Engineer: The target is a SPOR domain-containing protein from unclassified Moorena.

Target sequence: MPKQQVVTGHKTTAPPPSQSTKINYYVILDDGSSSGLAKARKIVPGAFLGRFPQGMRIQMGAFRNEAKANALANQLRQQGMSVSIYIP

Starting nanobody: QLQLVESGGGLVQAGGSMRLSCAASGSISGNDQGWHRQAPGKQRELVAAIINGVTIYDDSVKGRFTISRDNTKNTVYLQMNSLKVEDTAVYYCAREGRSGEDDWFYWGQGTQVTVSS

Here is the predicted structure of the unmutated complex.
């Protein structure tokens, strides 16, 4: 389900959050097959097929924060998946 | 709107254990939740998180720390075992914002964890 921008008022006081205002980091599998999607959804239930410059790929997440994207990608690689981060 | 409150920090001897809690109140949005820490003079770092349903740990804490959540209490926990002096930091829980907000938008005020040798 794609996220919409919503103005929610003041965020809680905390050390600095991420400063990115748009989604720049797409965690994708090199696999774009329907069988790959079924397997991917057992790990990331929201995974779906998306279109990227290299073709159809399974999207595992989309983030404004590079460190968050890297954290997911690294964990998925440790689970044996072939993962790339696409930056538009 | 959404408030996060950490508890459970304090002083502990090396080799000891401690559990942090992060209670959420107000309108719950987004599913990603995590624990970050900031030691004196260092940048804030992700310690443990649940991102898109995947549990993630920093290599320095893997095997020693466990993140968990109790959705009936809107509470996320960090169980910290085999604590080391290097784990001394202020620990913050964080939660993703709504669409259009920062990925880690809601933050608690932090809880100090001090590990003594």
């Amino acid at each position: 389900m794609p996220k919409q921008q919503v103005v929610t008022g003041h965020k809680t006081t905390a050390p600095p959050p991420s400063q990115s205002t748009k989604i720049n980091y797409y965690v994708i599998l090199d696999d774009g097959s329907s069988s790959g999607l079924a397997k991917a959804r057992k790990i990331v239930p929201g995974a779906f097929l998306g279109r990227f410059p290299q073709g159809m790929r399974i999207q595992m997440g989309a983030f404004r924060n590079e460190a968050k994207a890297n954290a997911l990608a690294n964990q998925l690689r440790q689970q044996g998946m072939s993962v790339s981060i696409y930056i538009p | 709107q959404l408030q996060l409150v950490e508890s459970g920090g304090g002083l502990v001897q090396a080799g000891g254990s401690m559990r942090l809690s992060c209670a959420a109140s107000g309108s719950i949005s987004g599913n990603d939740q995590g624990w970050h820490r900031q030691a004196p003079g260092k940048q804030r770092e992700l310690v443990a998180a649940i991102i898109n349903g995947v549990t993630i740990y920093d290599d320095s804490v893997k095997g020693r720390f466990t993140i968990s959540r109790d959705n009936t209490k809107n509470t996320v926990y960090l169980q910290m075992n085999s604590l080391k002096v290097e784990d001394t930091a202020v620990y913050y829980c964080a939660r993703e914002g709504r669409s259009g907000e920062d990925d880690w938008f809601y933050w608690g005020q932090g809880t100090q964890v001090t590990v003594s040798s």

Analyst: All structures and binding effects here are computed, not measured.

Engineer: What do S99→R and W104→Y, in the binder's CDR3, do?

Analyst: The mutant is predicted to bind more weakly, so the start remains the incumbent. S99 has no steady contact, while W104 rests against target K68. A smaller ring may cover that lysine less well, but the mutant cannot be placed reliably, and either mutation could be responsible.

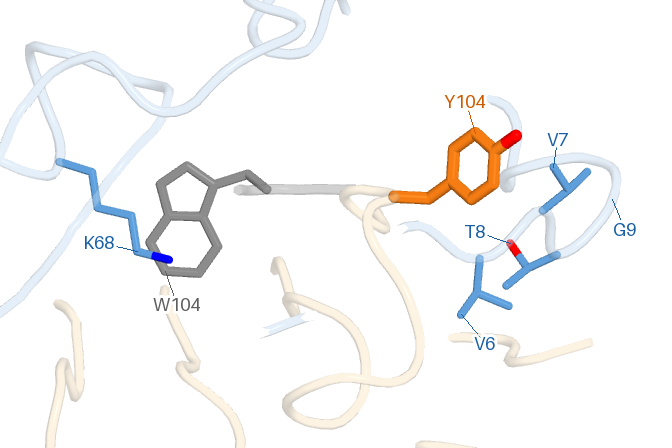
W104→Y overlaid on the incumbent's pose, with the old side chain gray, the new one orange, and target residues including V7 and K68 blue. Throughout, dashed lines are the polar contacts of just the one model drawn; only those that persist from model to model count as bonds in the text.

Engineer: How about D32→Y in CDR1 with T55→G in CDR2?

Analyst: That ranks far lower. D32 forms a salt bridge with K68 on the target's helix, whereas T55 only grazes target Q75. The new arrangement is uncertain, but tyrosine cannot supply the negative charge, and glycine may also loosen CDR2.

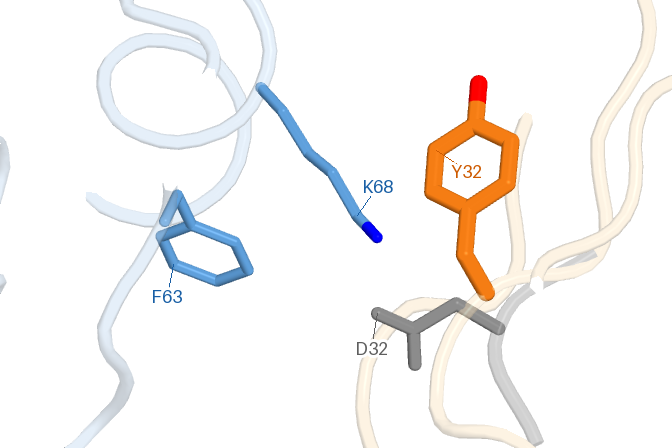
D32→Y on the incumbent's pose, beside target F63 and K68.

Engineer: And I51→Y in CDR2 with E101→D in CDR3?

Analyst: They are predicted to weaken binding. I51 sits against target F63 and K68, and E101 makes a backbone hydrogen bond to target R64. Aspartate keeps the same backbone, so crowding by tyrosine is plausible, though there is no dependable pose to support it.

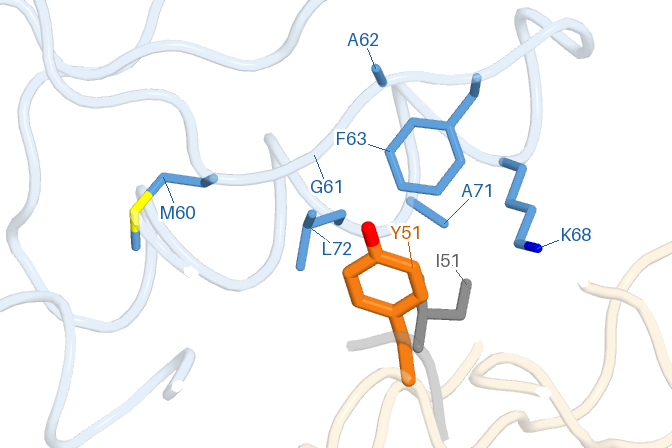
I51→Y on the incumbent's pose, among target F63, K68 and L72.

Engineer: What if CDR3 takes D103→Y and F105→Y?

Analyst: Predicted binding is much weaker. D103 lies against target F63, R64, N65 and K68 and hydrogen-bonds to the backbone of R64 and N65, while F105 touches target K11. The mutant's position is unresolved, but a bulky ring probably cannot reproduce the small aspartate's bonds.

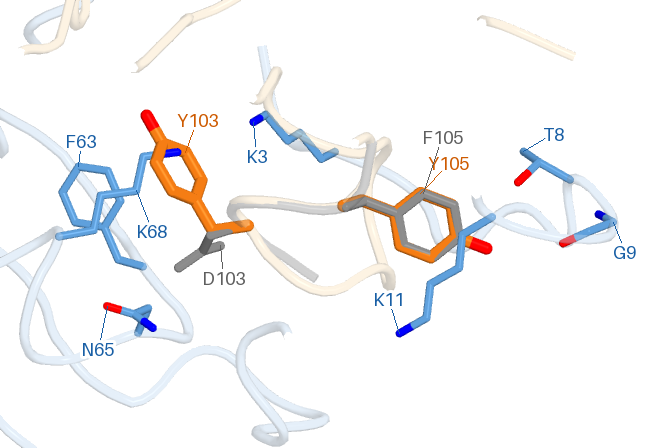
D103→Y and F105→Y on the incumbent's pose, with target K11, F63, N65 and K68.

Engineer: Where does I56→L in CDR2 with G97→R in CDR3 land?

Analyst: It ranks lower. I56 meets the target helix at A71, L72 and Q75, and G97 has no stable contact. Leucine's different branching might fit the helix less well, or arginine might disturb CDR3. Without a trustworthy pose, both are guesses.

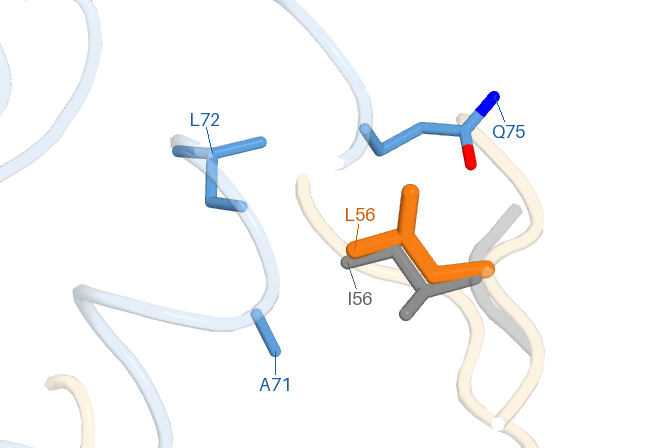
I56→L on the incumbent's pose, facing target A71, L72 and Q75.

Engineer: What does D103→P do alone?

Analyst: It is predicted to weaken binding. No clear pose emerges, but proline has no side-chain group to take over aspartate's hydrogen bonds to the target backbone at R64 and N65. It also restricts the loop's shape, which may add to the cost.

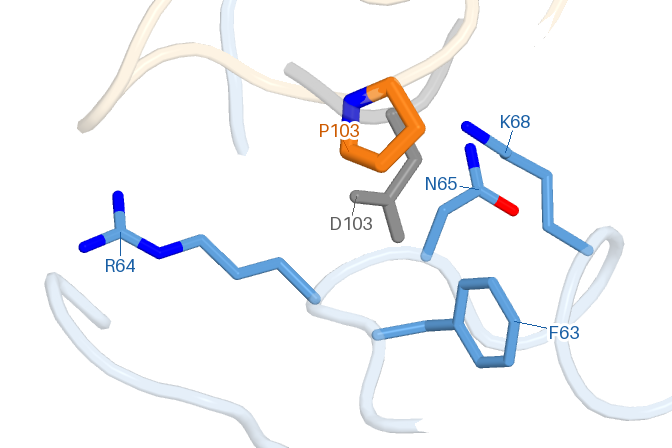
D103→P with target F63, R64, N65 and K68.

Engineer: How do D32→S and, in CDR2, N52→I fare?

Analyst: The pair ranks lower, leaving the start as the incumbent. Serine gives up the salt bridge to target K68, and isoleucine lacks the amide of N52, which hydrogen-bonds to the backbone of target M60. The new contacts are uncertain, and the two effects cannot be separated.

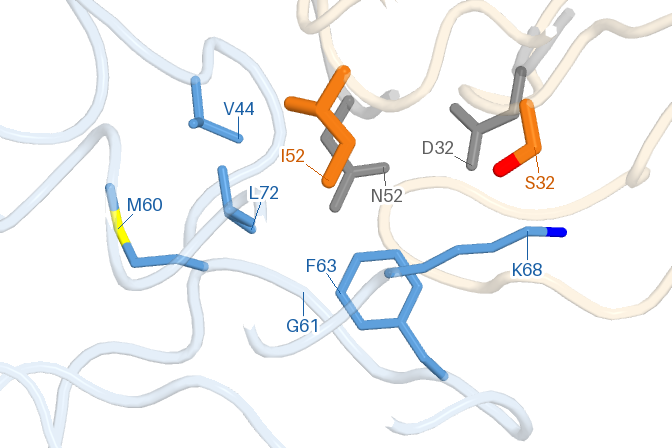
N52→I and D32→S with target V44, M60, F63 and K68.

Engineer: What about D103→Y with Y106→Q, also in CDR3?

Analyst: This mutant is predicted to bind far more weakly, and it has no reliable placement. Y106 makes no lasting contact in the incumbent. Both mutants carrying D103→Y fall steeply, which suggests that aspartate's fit against the target loop matters, although neither isolates it.

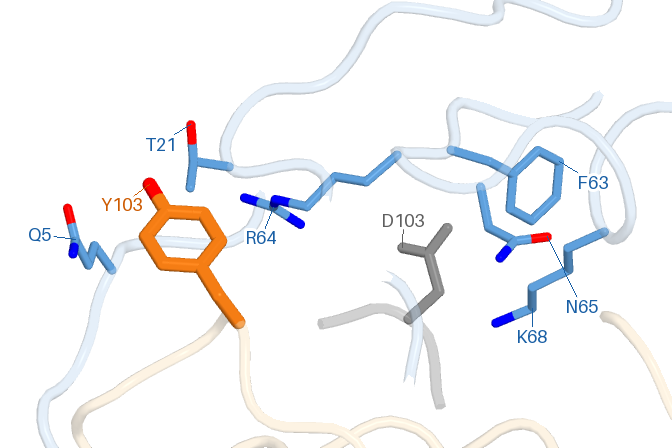
D103→Y on the incumbent's pose, near target F63, R64, N65 and K68.

Engineer: And N52→L with G100→Q in CDR3?

Analyst: It is predicted to bind far more tightly and becomes the incumbent, with both mutations kept. The pose shifts, and position 52 trades its hydrogen bond to target M60 for packing against target V44 and F63. Q100 only brushes target T21 and R64, much as glycine brushes R64. Leucine covering a hydrophobic patch is the likelier explanation, though the pairing leaves that unproven.

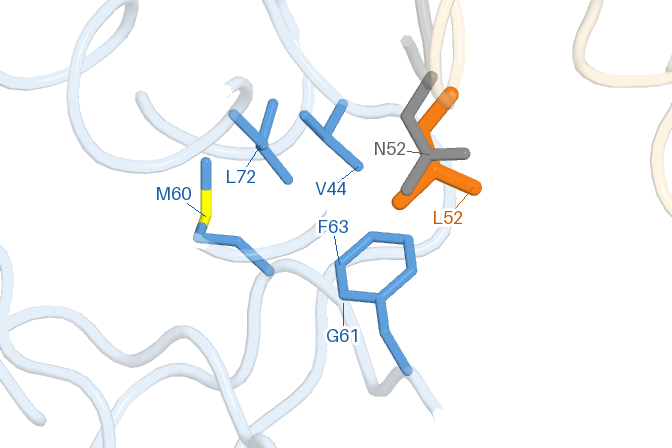
N52→L with target V44, M60 and F63.

Engineer: From there, what do T55→A and Q100→G do?

Analyst: They rank lower and are not kept. Both positions touch the target only lightly, before and after, so the cost may be indirect. As the binder shifts, its E96 gains a salt bridge to target K68, but V54 loses its packing with target Q75, and D103 loses a salt bridge to target R64.

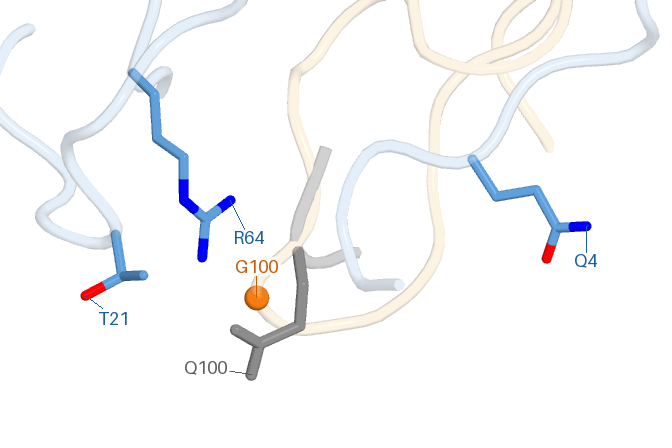
Q100→G with target Q4, T21 and R64.

Engineer: How does D32→W with S99→Q compare?

Analyst: Binding is predicted to weaken sharply. In the incumbent, D32 pairs with target K68, and S99 now makes a backbone hydrogen bond to target R64. The mutant's geometry is unclear. Every replacement of D32 removes the charge and ranks lower, which points to the salt bridge, though each has a companion mutation.

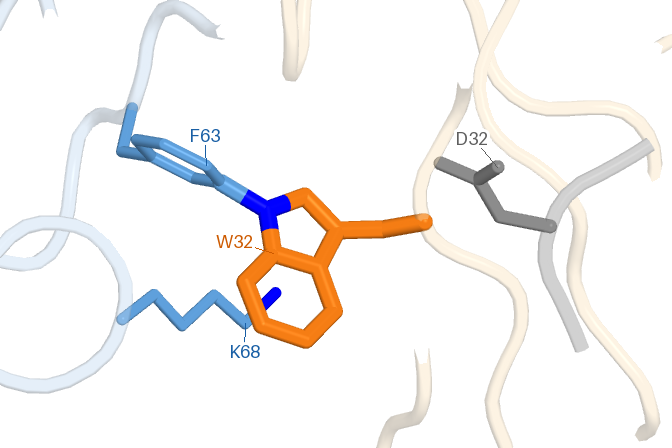
D32→W with target F63 and K68.

Engineer: What about E96→D and W104→Y in CDR3?

Analyst: They rank far lower. E96 just reaches target K68 in the incumbent, and W104 presses against it. Both replacements are chemically similar but smaller, so they may surround the lysine less well. No firm pose is available to confirm that.

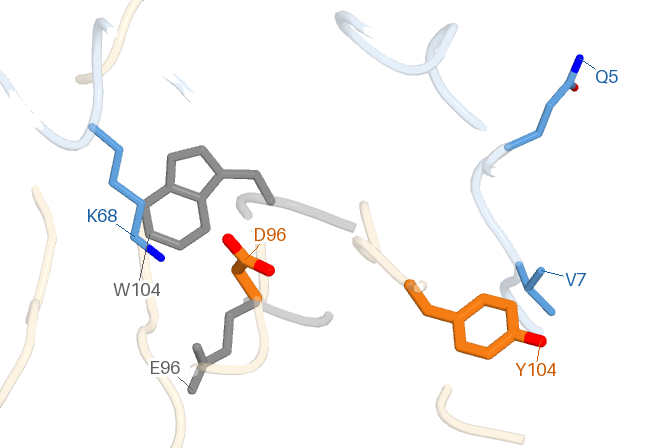
W104→Y and E96→D on the incumbent's pose, with target Q5, V7 and K68.

Engineer: And V54→W in CDR2 with F105→L?

Analyst: That mutant is predicted to bind much more weakly. V54 nestles against target L72 and Q75, while F105 has no steady contact in this incumbent. Tryptophan may be too large for that stretch of helix, though where the mutant sits is uncertain.

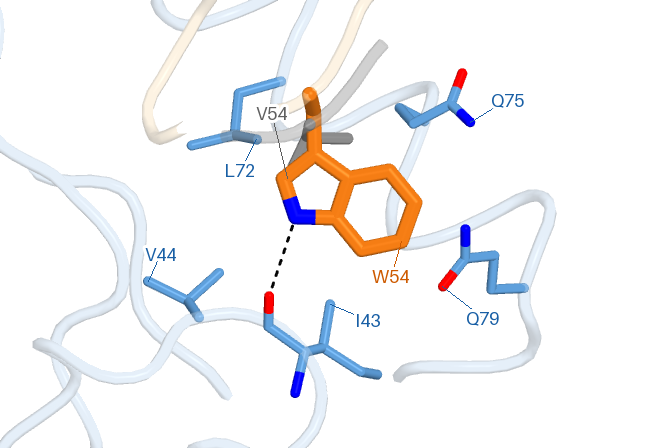
V54→W with target I43, V44, L72 and Q75.

Engineer: What happens with I56→V and F105→D?

Analyst: Predicted binding is about unchanged, so the incumbent stays. Valine keeps the contacts with target A71 and Q75 but loses L72, which binder I51 picks up, perhaps compensating. Position 105 has no consistent partner as either phenylalanine or aspartate.

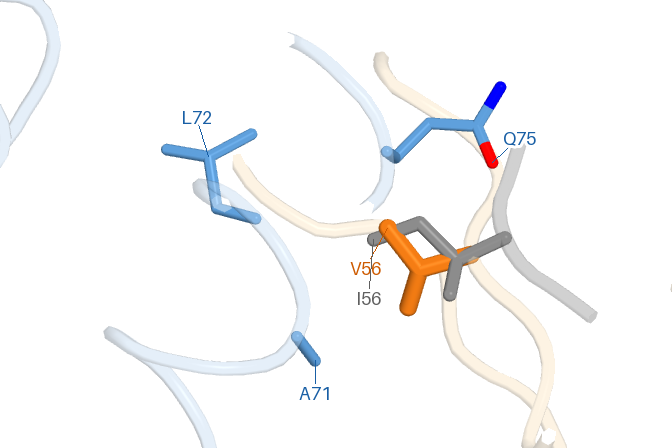
I56→V with target A71, L72 and Q75.

Engineer: How about R98→T and D102→E, both in CDR3?

Analyst: The mutant ranks far lower. Position 98 has no steady contact either way. D102 skims target S18 and R64, whereas the longer glutamate lies against target Q19. The pose shifts, and binder E96 gains a salt bridge to target K68. These contacts do not explain the drop.

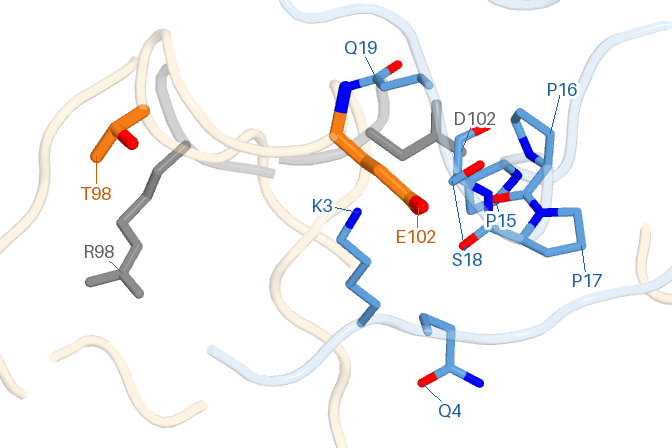
D102→E and R98→T with target P15, S18 and Q19.

Engineer: What does F105→Y do by itself?

Analyst: It is predicted to strengthen binding and joins the incumbent. Tyrosine packs against target T12, where phenylalanine has no steady partner, and its hydroxyl may suit that polar loop. The pose also moves: binder E96 gains the salt bridge to target K68, and D102 gains packing with target F63 and a hydrogen bond to the R64 backbone. Binder L52, E101 and D103 lose contacts with target V44, R64 and F63, respectively, so the benefit may reflect the whole rearrangement.

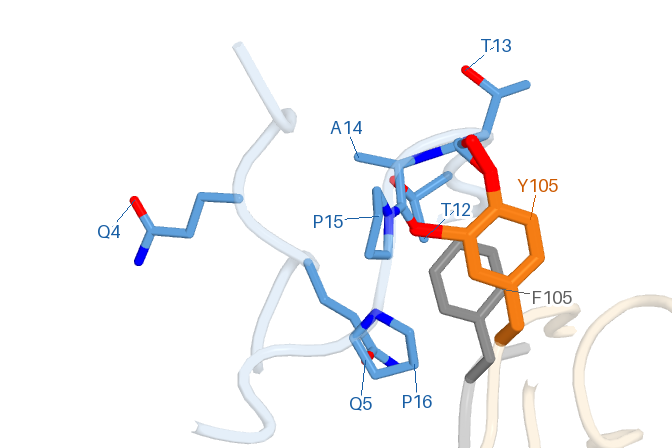
F105→Y with target T12, P15 and P16.

Engineer: And W104→Y together with Y105→D?

Analyst: They are predicted to weaken binding greatly. Position 104 leaves target K68 for P15, and position 105 exchanges target T12 for a glancing touch on P16. In the shifted pose, binder D102 loses target F63 and R64, although D103 gains packing with R64. All mutants carrying W104→Y rank lower, suggesting that the lysine favors the larger ring, but that mutation never appears alone.

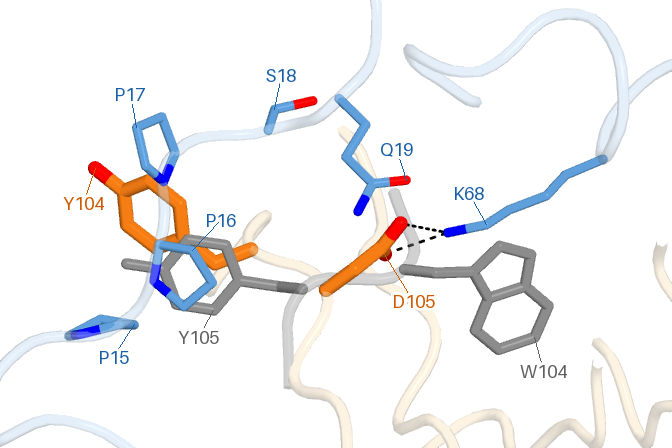
W104→Y and Y105→D, with the old binder laid onto the new pose, near target P15, P16 and K68.

Engineer: What about D103→N alone?

Analyst: It ranks far lower. Aspartate hydrogen-bonds to target N65 in the incumbent, while asparagine only grazes target S18 and N65 as the pose shifts. The two are nearly the same size, so the charged, hydrogen-bond-accepting carboxylate is probably what this site favors.

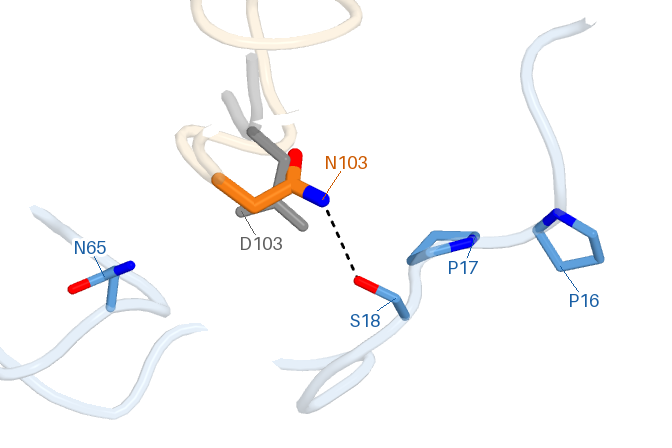
D103→N with target S18 and N65.

Engineer: How do I56→V and Q100→G fare together?

Analyst: The mutant is predicted to bind more tightly, and both mutations are kept. Valine retains the contacts with target A71 and Q75, while G100 loses the backbone hydrogen bond that Q100 makes to target R64. The pose shifts so that binder I51 reaches target L72, L52 regains target V44, and E101 regains its backbone bond to R64, although D102 lets go of target F63 and R64. Neither mutation comes with a gain in its earlier pairing, so the effect appears to depend on context.

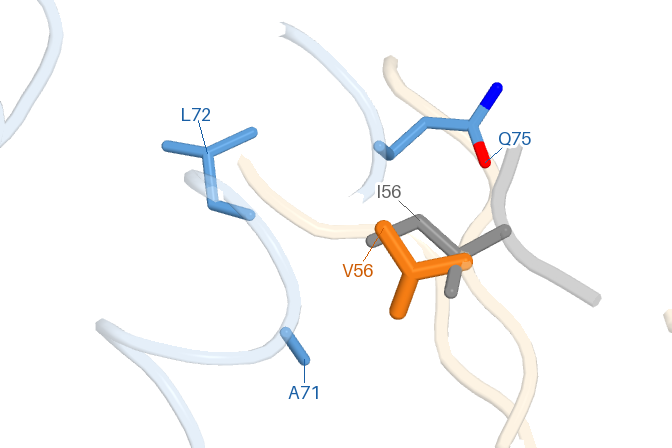
I56→V beside target A71, L72 and Q75.

Engineer: Which design is best overall?

Analyst: This incumbent, which is predicted to bind far more tightly than the start and has a confidently modelled interface. It carries N52→L, I56→V and F105→Y, with position 100 back to glycine.

Final nanobody: QLQLVESGGGLVQAGGSMRLSCAASGSISGNDQGWHRQAPGKQRELVAAIILGVTVYDDSVKGRFTISRDNTKNTVYLQMNSLKVEDTAVYYCAREGRSGEDDWYYWGQGTQVTVSS

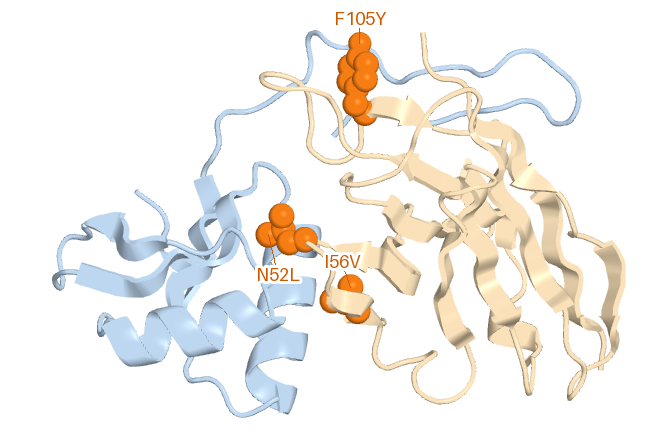
The whole final complex, with the target pale blue, the binder pale orange, and side chains that differ from the start as orange spheres.

Engineer: So what does this target want from a binder?

Analyst: The predictions favor surrounding target K68 with an acid at binder position 32 and tryptophan at 104, while aspartate at 103 hydrogen-bonds to the target loop at R64 and N65. In CDR2 they favor modestly sized aliphatic side chains: I51 against target F63, K68 and L72, L52 against target V44, and V54 and V56 along the helix. Tyrosine is preferred to phenylalanine at 105, although it is not among the final design's main contacts. Around this core, binder E101, D102 and K62 hydrogen-bond to target R64, S20 and Q78, respectively, and framework W107 rests on target P15.

The clearest thing to avoid is replacing D103, even with asparagine. Paired mutations also argue, less directly, against removing the charge at 32, shrinking W104, putting large aromatics at 51 or 54, or combining R98→T with D102→E.